Side-chain substitutions in a minibinder against a metal-binding protein

A loop glutamate, cradled by the binder's first helix, marks this site on the target, a metal-binding protein. Another target loop presents a proline, a tyrosine and adjacent lysines. All structures and changes in binding described here are computed predictions, and none is measured.

Target sequence: MSDEELSSMAKQKSGVKDARIISPSDVETAPWVRLKCQFGCDGYGQCMVCPPFTPTPDQMQKVLDAYGRGILIHFDSEADVKAIVADLEREIFLRGAWKAFGLGAGPCYFCKKCPVEKGQCQHAERARPAMEACGIDVFSTVKKAGFPLEVVQIRRQCPNYYGLVLVD

Starting binder, 87 residues: GMSLYELMKYFRSLNESEDPEERELFRKYMREFRKAERSDASQDERHELMDEIVRRFKKEFGLPDTDEDELWRAMFLFVPRHYFPHF

Predicted complex (target, then binder):
């Protein structure tokens, strides 16, 4: 699939404001990103798509190094981010991208209480971790990818969400 | 019933309502939901508290055809997105 086909596919989803093809080498990981989840987030250890069950920043960097293209997606504040990245992953996979993988934003909502004691996600085909849960510094990544500074600065007044679909 | 995206847009319209009584009633439910979610209760007890709030909201705002699970998801996502900009 061409870069134009990938970005167009993402832009057609309800609540997508923009989508850009990036090199995964432009995705920033950092060791401090997951500290918020460990000390200030109720999802830590309570959700299979949250730390400590998600990749560490170092593990995520190794994952990113195995890809050549990603779709960085800018969502409005009402978008169903997790569903859209899962849908895009599946659509791209069906077109031959056998290692496509979506990363979303915010908490998982597939189960009201995640049965972490079972040791595996009960919705693994659809549930996807947030970029931050995998150690990605979203602000730095979005800035480096060339999204307007006004969009990033507006976060405090009108929250914006981002997703990343690793393609191939 | 309404999709999650449609519910989120509807919630935004209630949060921005020109009718201060409607706006404040909506915000009261959002605060109650967050309080239940962040309570010191067990996960099961928190789930029960949130479900009660969803049922009251559904009745109060006249949404008989809307799935309670979708309402729960809309509340669960709306509060952090609109009141707590850190992800």
């Amino acid at each position: 699939m061409s870069d134009e086909e990938l970005s167009s596919m993402a832009k057609q989803k309800s609540g997508v404001k923009d989508a850009r093809i990036i090199s995964p080498s432009d995705v920033e990981t950092a060791p401090w990103v997951r500290l918020k989840c460990q000390f200030g987030c109720d999802g830590y250890g309570q959700c299979m798509v949250c730390p400590p069950f998600t990749p560490t920043p170092d593990q995520m960097q190794k994952v990113l190094d195995a890809y050549g293209r990603g779709i960085l997606i800018h969502f409005d504040s009402e978008a169903d981010v997790k569903a859209i990245v899962a849908d895009l992953e599946r659509e791209i996979f069906l077109r031959g991208a056998w290692k496509a993988f979506g990363l979303g934003a915010g908490p998982c909502y597939f189960c009201k209480k995640c049965p972490v004691e079972k040791g595996q996600c009960q919705h693994a085909e659809r549930a996807r971790p947030a970029m931050e849960a995998c150690g990605i510094d979203v602000f730095s990544t979005v800035k480096k990818a060339g999204f307007p500074l006004e969009v990033v600065q507006i976060r405090r007044q009108c929250p914006n969400y981002y997703g990343l679909v690793l393609v191939d | 019933g309404m999709s999650l995206y449609e519910l989120m847009k509807y919630f935004r319209s209630l949060n921005e309502s020109e009718d201060p009584e409607e706006r404040e009633l909506f915000r009261k439910y959002m605060r109650e939901f967050r309080k239940a979610e962040r309570s010191d209760a067990s996960q099961d007890e928190r789930h029960e508290l949130m479900d009660e709030i969803v049922r009251r909201f559904k009745k109060e705002f006249g949404l008989p055809d809307t799935d309670e699970d979708e309402l729960w998801r809309a509340m669960f996502l709306f509060v952090p997105r609109h009141y707590f900009p850190h992800f």

Initially, binder Y5, M8, K9 and R12 surround that glutamate, target E78. Binder helix 4 covers target P107 and Y109, while helices 3 and 4 supply acidic partners for target K112 and K113. Each step makes substitutions in the template, the best binder so far, and is compared with it.

Step 1. Y5->N with H47->A gives a large predicted loss, and the template stays. No reliable binding arrangement emerges. In the template, Y5 of helix 1 rests against target S14, G15, E78 and A79 and hydrogen-bonds to target D76, while H47 of helix 3 touches target K112. Shortening either side chain may remove needed support.

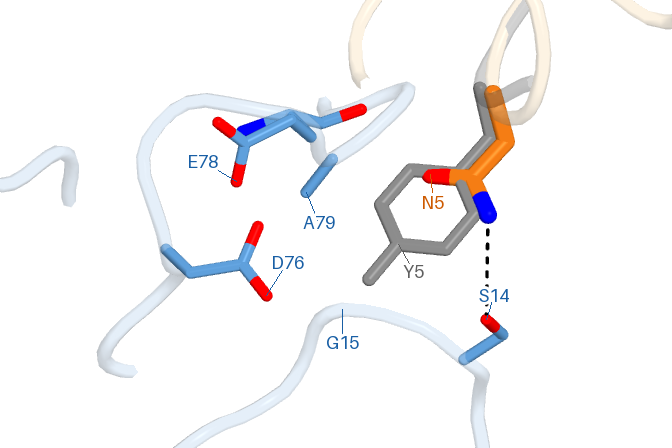
Y5->N beside target S14, G15, D76, E78 and A79, with the old side chain gray, the new one orange and target residues blue. Here and below, any dashes link polar atoms that lie close in one sampled model; only those that persist from model to model count as bonds in the text.

Step 2. With H47->V and P85->R, predicted affinity increases, and this variant becomes the template. Valine keeps the contact with target K112, plausibly suiting the lysine's hydrocarbon stem. In the binder's terminal loop, arginine gives up proline's contact with target R156 and finds no lasting partner. The contacts do not clearly explain the gain.

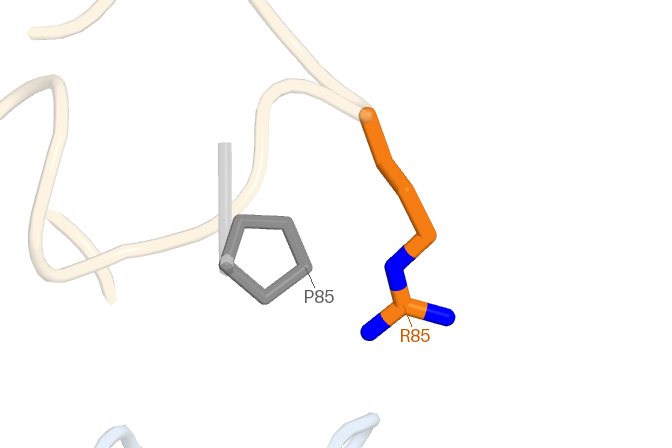
P85->R, with the old binder overlaid on the new pose and no target residue near enough to draw.

Step 3. Y5->R, T66->V and R73->K leave predicted affinity about level and are not kept. Arginine replaces tyrosine's hydrogen bond to target D76 with a salt bridge, suggesting that either long, polar-tipped side chain can serve. Binder K73 still touches target Y109 but loses the backbone hydrogen bond, and loop position 66 stays off the interface.

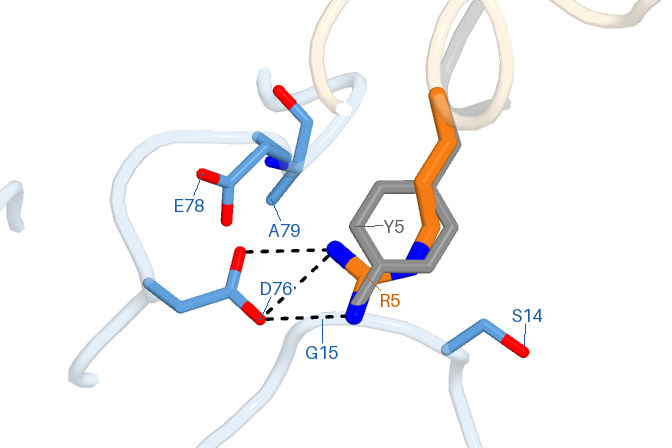
Y5->R with target S14, G15, D76, E78 and A79.

Step 4. The combination L4->Y, D44->Q and R73->K is computed to be unfavorable and is dropped. The binder shifts, its bulkier residue 4 loses target Y109, and neutral Q44 forfeits the salt bridge to target K113. New contacts, including a salt bridge from binder K73 to target D80, apparently fail to compensate.

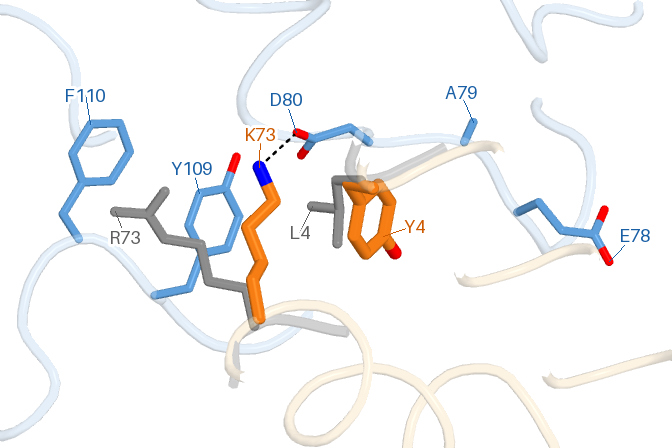
L4->Y and R73->K near target D80, Y109 and F110.

Step 5. After P80->M and R81->F in helix 4, the modelled interface deteriorates, so the template stands. Binder R81 hydrogen-bonds to the backbone of target S77 and A79; phenylalanine cannot, and lies against target A105, G106, P107 and Y161. Methionine only grazes the target, and binder R73 loses its backbone bond to target Y109.

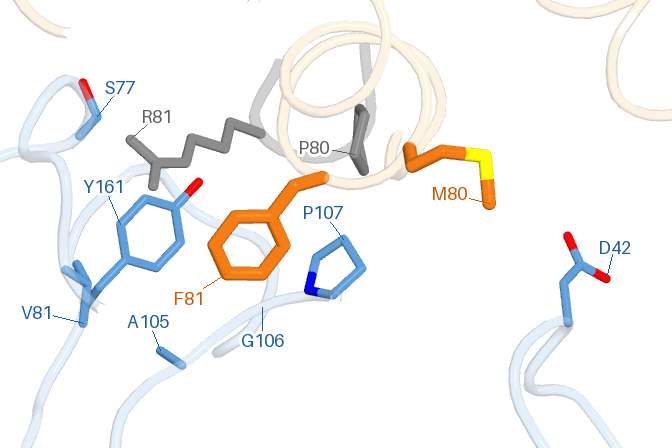
R81->F and P80->M among target D42, S77, A105, G106, P107 and Y161.

Step 6. Q43->N and D69->E make little predicted difference and are not retained. Asparagine loses a hydrogen bond to target Q46 but stays against target K113, and glutamate preserves the salt bridge to target K112. Both alter length while conserving chemistry, which may explain the tolerance.

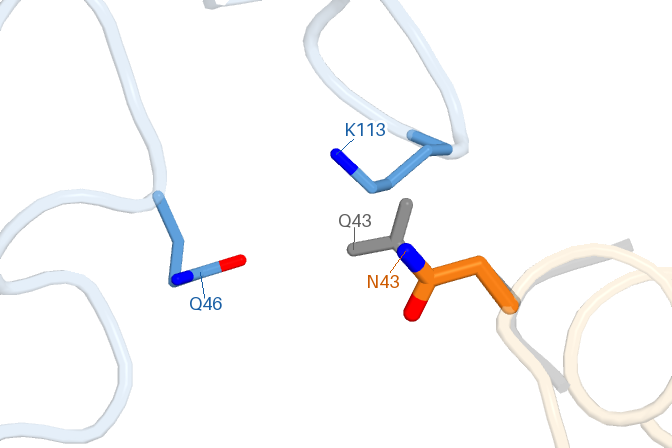
Q43->N beside target Q46 and K113.

Step 7. Predicted affinity decreases with Q43->R and R81->I, which are discarded. Binder R43 keeps glutamine's contacts and adds a hydrogen bond to the backbone of target C114. However, the binder moves, and I81 holds none of arginine's contacts with target S77, A79, P159 and Y161, possibly leaving a hydrophobic group poorly accommodated.

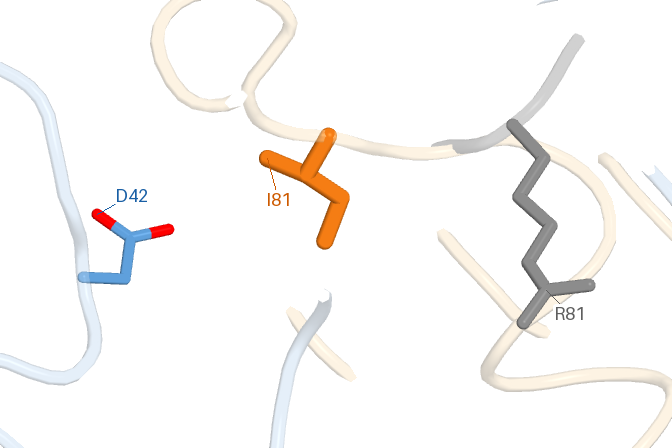
R81->I and target D42, with the old binder overlaid on the new pose.

Step 8. A variant carrying K9->Y, D44->N and L77->M is much less likely to bind, by the model, and is set aside. It cannot be placed reliably. The replaced residues meet target E78, K113 and the P107/Y109 patch, respectively, so separate regions are disturbed together and the cause is unresolved.

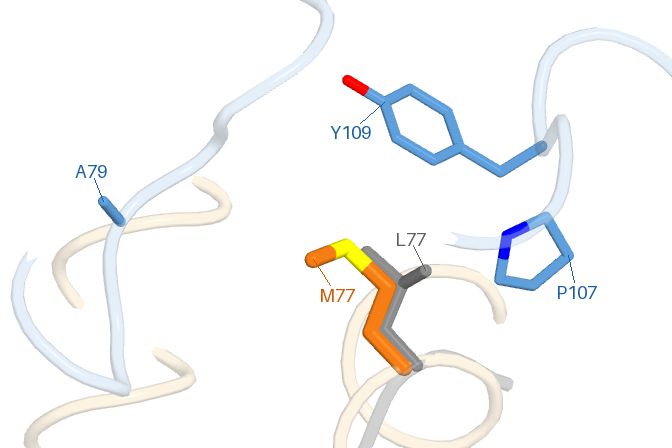
L77->M with target A79, P107 and Y109.

Step 9. M8->S with D44->N is computed to be roughly neutral, and the template is unchanged. Serine still touches target E78, and asparagine converts the salt bridge with target K113 into a hydrogen bond. This tolerance of D44->N points toward the other substitutions in step 8.

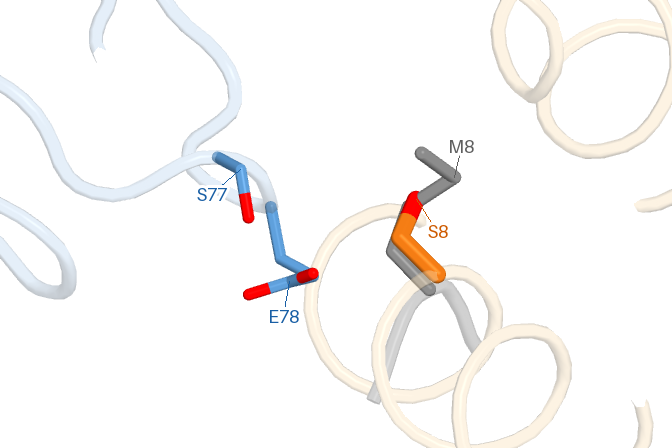
M8->S beside target S77 and E78.

Step 10. R73->K and R81->E produce no clear predicted change and are not adopted. The binder shifts, losing both arginines' bonds to the target backbone and the salt bridge from binder R38 to target D42. The contacts do not explain this tolerance, but it suggests that lost R81 bonds alone cannot account for steps 5 and 7.

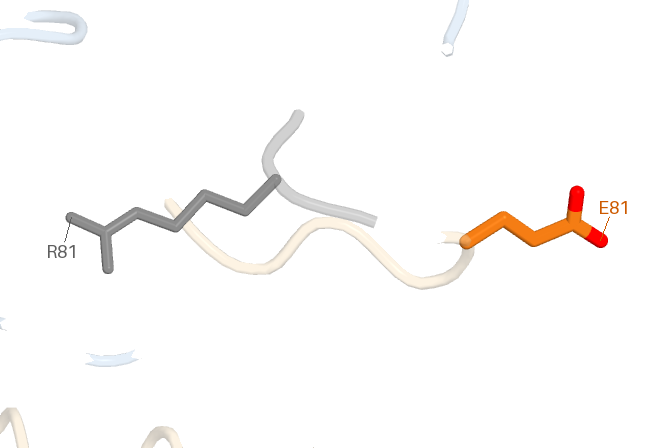
R81->E, with the old binder overlaid on the new pose and no target residue within drawing range.

Step 11. K9->L and R12->Y bring a large predicted loss and are rejected. Both new side chains touch target E78, but helix 1 loses its salt bridge there, and binder R81 pairs with the glutamate instead. The displaced binder also loses polar links to target D42, D76 and S77. Positive charge on helix 1 probably helps position it.

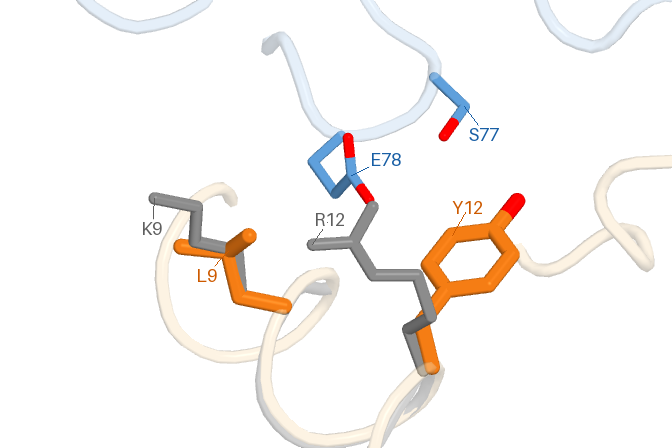
R12->Y and K9->L next to target S77 and E78.

Step 12. With R73->V and L77->M, predicted affinity decreases sharply, and the template remains. No dependable pose results. Valine cannot reproduce arginine's hydrogen bond to the backbone of target Y109, although lysine lacks it too in steps 3 and 10. Lost reach, or a poorer fit of methionine against target P107 and Y109, seems more likely.

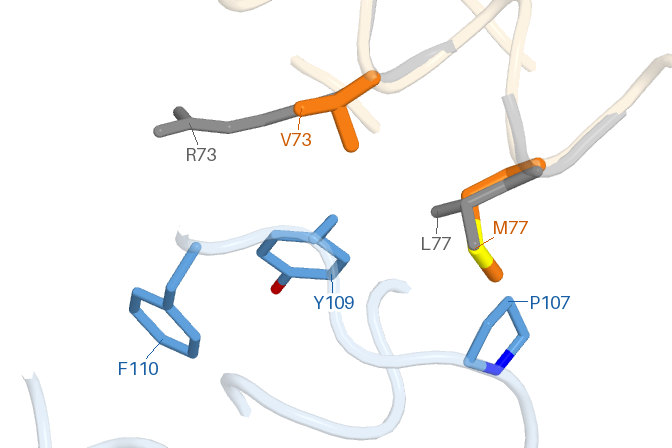
L77->M and R73->V near target P107, Y109 and F110, with the variant overlaid on the earlier pose.

Step 13. Together, K9->F, R12->Y and F76->L are computed to be strongly unfavorable and are not kept. The binder's placement is uncertain. As in step 11, the positive charges facing target E78 disappear, though removing the aromatic ring beside target P107 may also contribute.

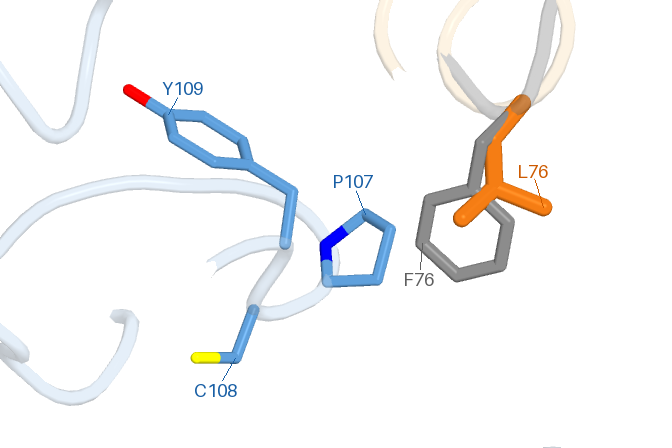
F76->L near target P107, C108 and Y109, with the variant overlaid on the earlier pose.

Step 14. With P80->H, H82->N and F84->E, the modelled interface improves, giving a new template. Unlike proline, histidine reaches target P107, while binder L77 releases that residue. Binder N82 and E84 have no stable target partner. The new ring contact, or removal of a helical proline, may help, but no substitution is isolated.

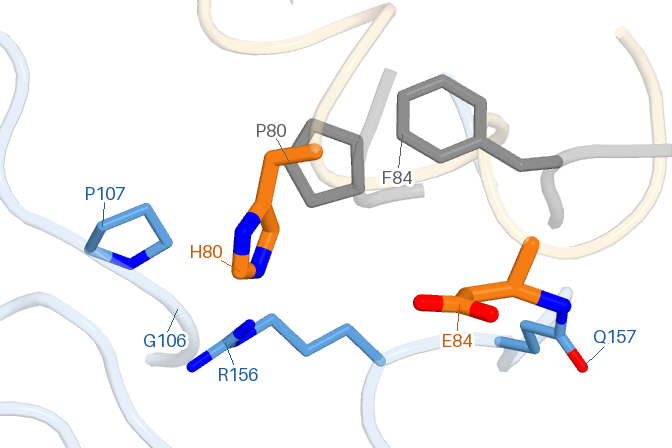
P80->H and F84->E with target G106, P107, R156 and Q157.

Step 15. Y5->L, K9->R and Q43->I cause a large predicted loss and are dropped. Binder R9 and I43 keep their respective partners, target E78 and K113. Leucine loses target G15, A79 and the D76 hydrogen bond, and the binder moves. Alongside steps 1 and 3, this suggests that position 5 needs both length and a polar tip.

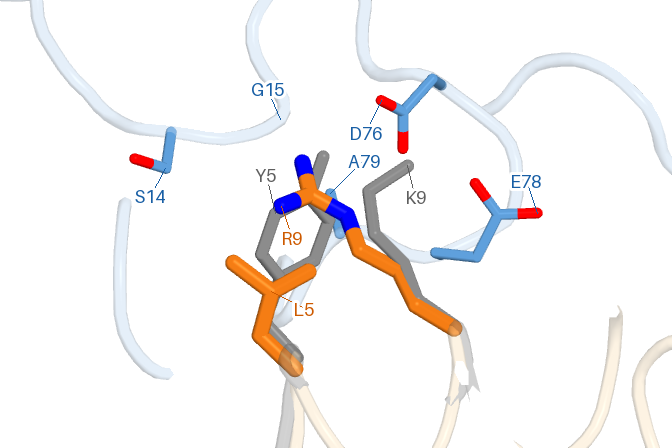
Y5->L and K9->R among target S14, G15, D76, E78 and A79.

Step 16. K9->Y, Q43->E and R81->L make the design far less likely to bind, by the model, so the template holds. Glutamate adds a salt bridge to target K113, but the binder shifts and loses hydrogen bonds to the backbone of target S77, A79 and Y109. Leucine meets target N160 instead, and tyrosine touches target E78 without offering a countercharge.

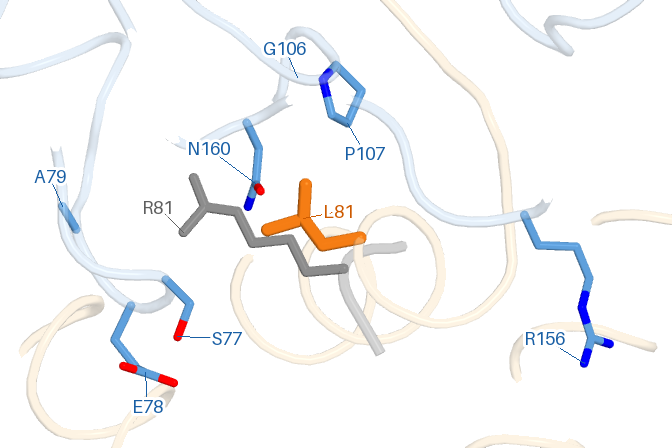
R81->L with target S77, E78, A79, P107 and N160.

Step 17. Predicted affinity decreases with Q43->E and F76->D, and neither is retained. The added salt bridge to target K113 recurs, but aspartate only brushes target Y109, whereas phenylalanine covers both it and target P107. A small, charged group probably suits these rings poorly.

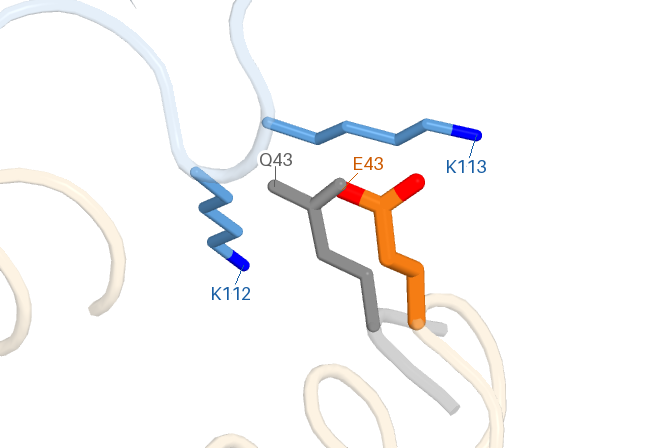
Q43->E beside target K112 and K113.

Step 18. E37->K and D51->S yield a predicted gain and enter the template. Lysine, in helix 2, just reaches target D42, while serine surrenders a salt bridge to target K112. Binder R12 settles against target E78 and the backbone of binder F87 hydrogen-bonds to target K36, although binder E84 approaches the like-charged target D42. The charge reversal may help, but its share is uncertain.

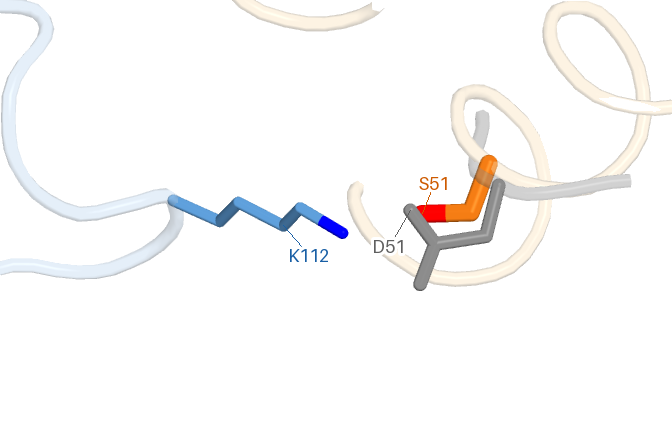
D51->S beside target K112.

The best design is that of step 18, which carries E37->K, H47->V, D51->S, P80->H, H82->N, F84->E and P85->R. Its interface is confidently modelled, and its predicted gain over the start is large.

Final sequence: GMSLYELMKYFRSLNESEDPEERELFRKYMREFRKAKRSDASQDERVELMSEIVRRFKKEFGLPDTDEDELWRAMFLFVHRNYERHF

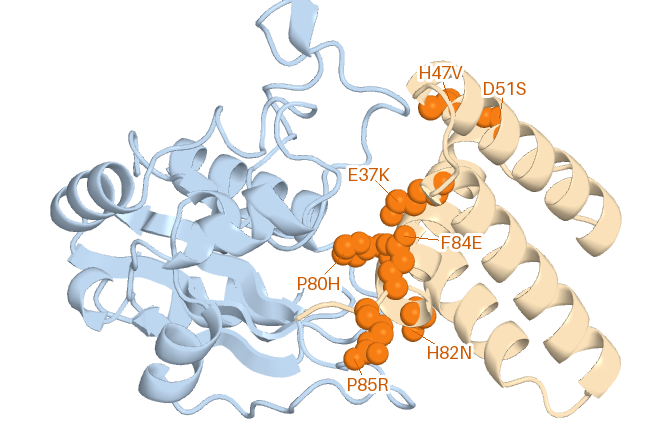
The final complex, with the target pale blue, the binder pale orange and side chains that differ from the start as orange spheres.

The predictions favor keeping binder K9 and R12 against target E78, and a long hydrogen-bond donor at binder position 5 reaching target D76. Over target P107 and Y109, they favor the binder's hydrophobic L4, F76 and L77, a long basic residue at 73, and H80 with its accompanying substitutions. Binder V47, D69 and W72 hold target K112, while Q43 and D44 meet target K113 and each tolerate asparagine. Salt bridges to these lysines appear less decisive, since some can be lost and adding one rescues no variant. Although no substitution is tested alone, the predictions argue against stripping positive charge from helix 1, shortening residue 5, removing the ring at 76, and placing methionine at 77 or a hydrophobic residue at 81.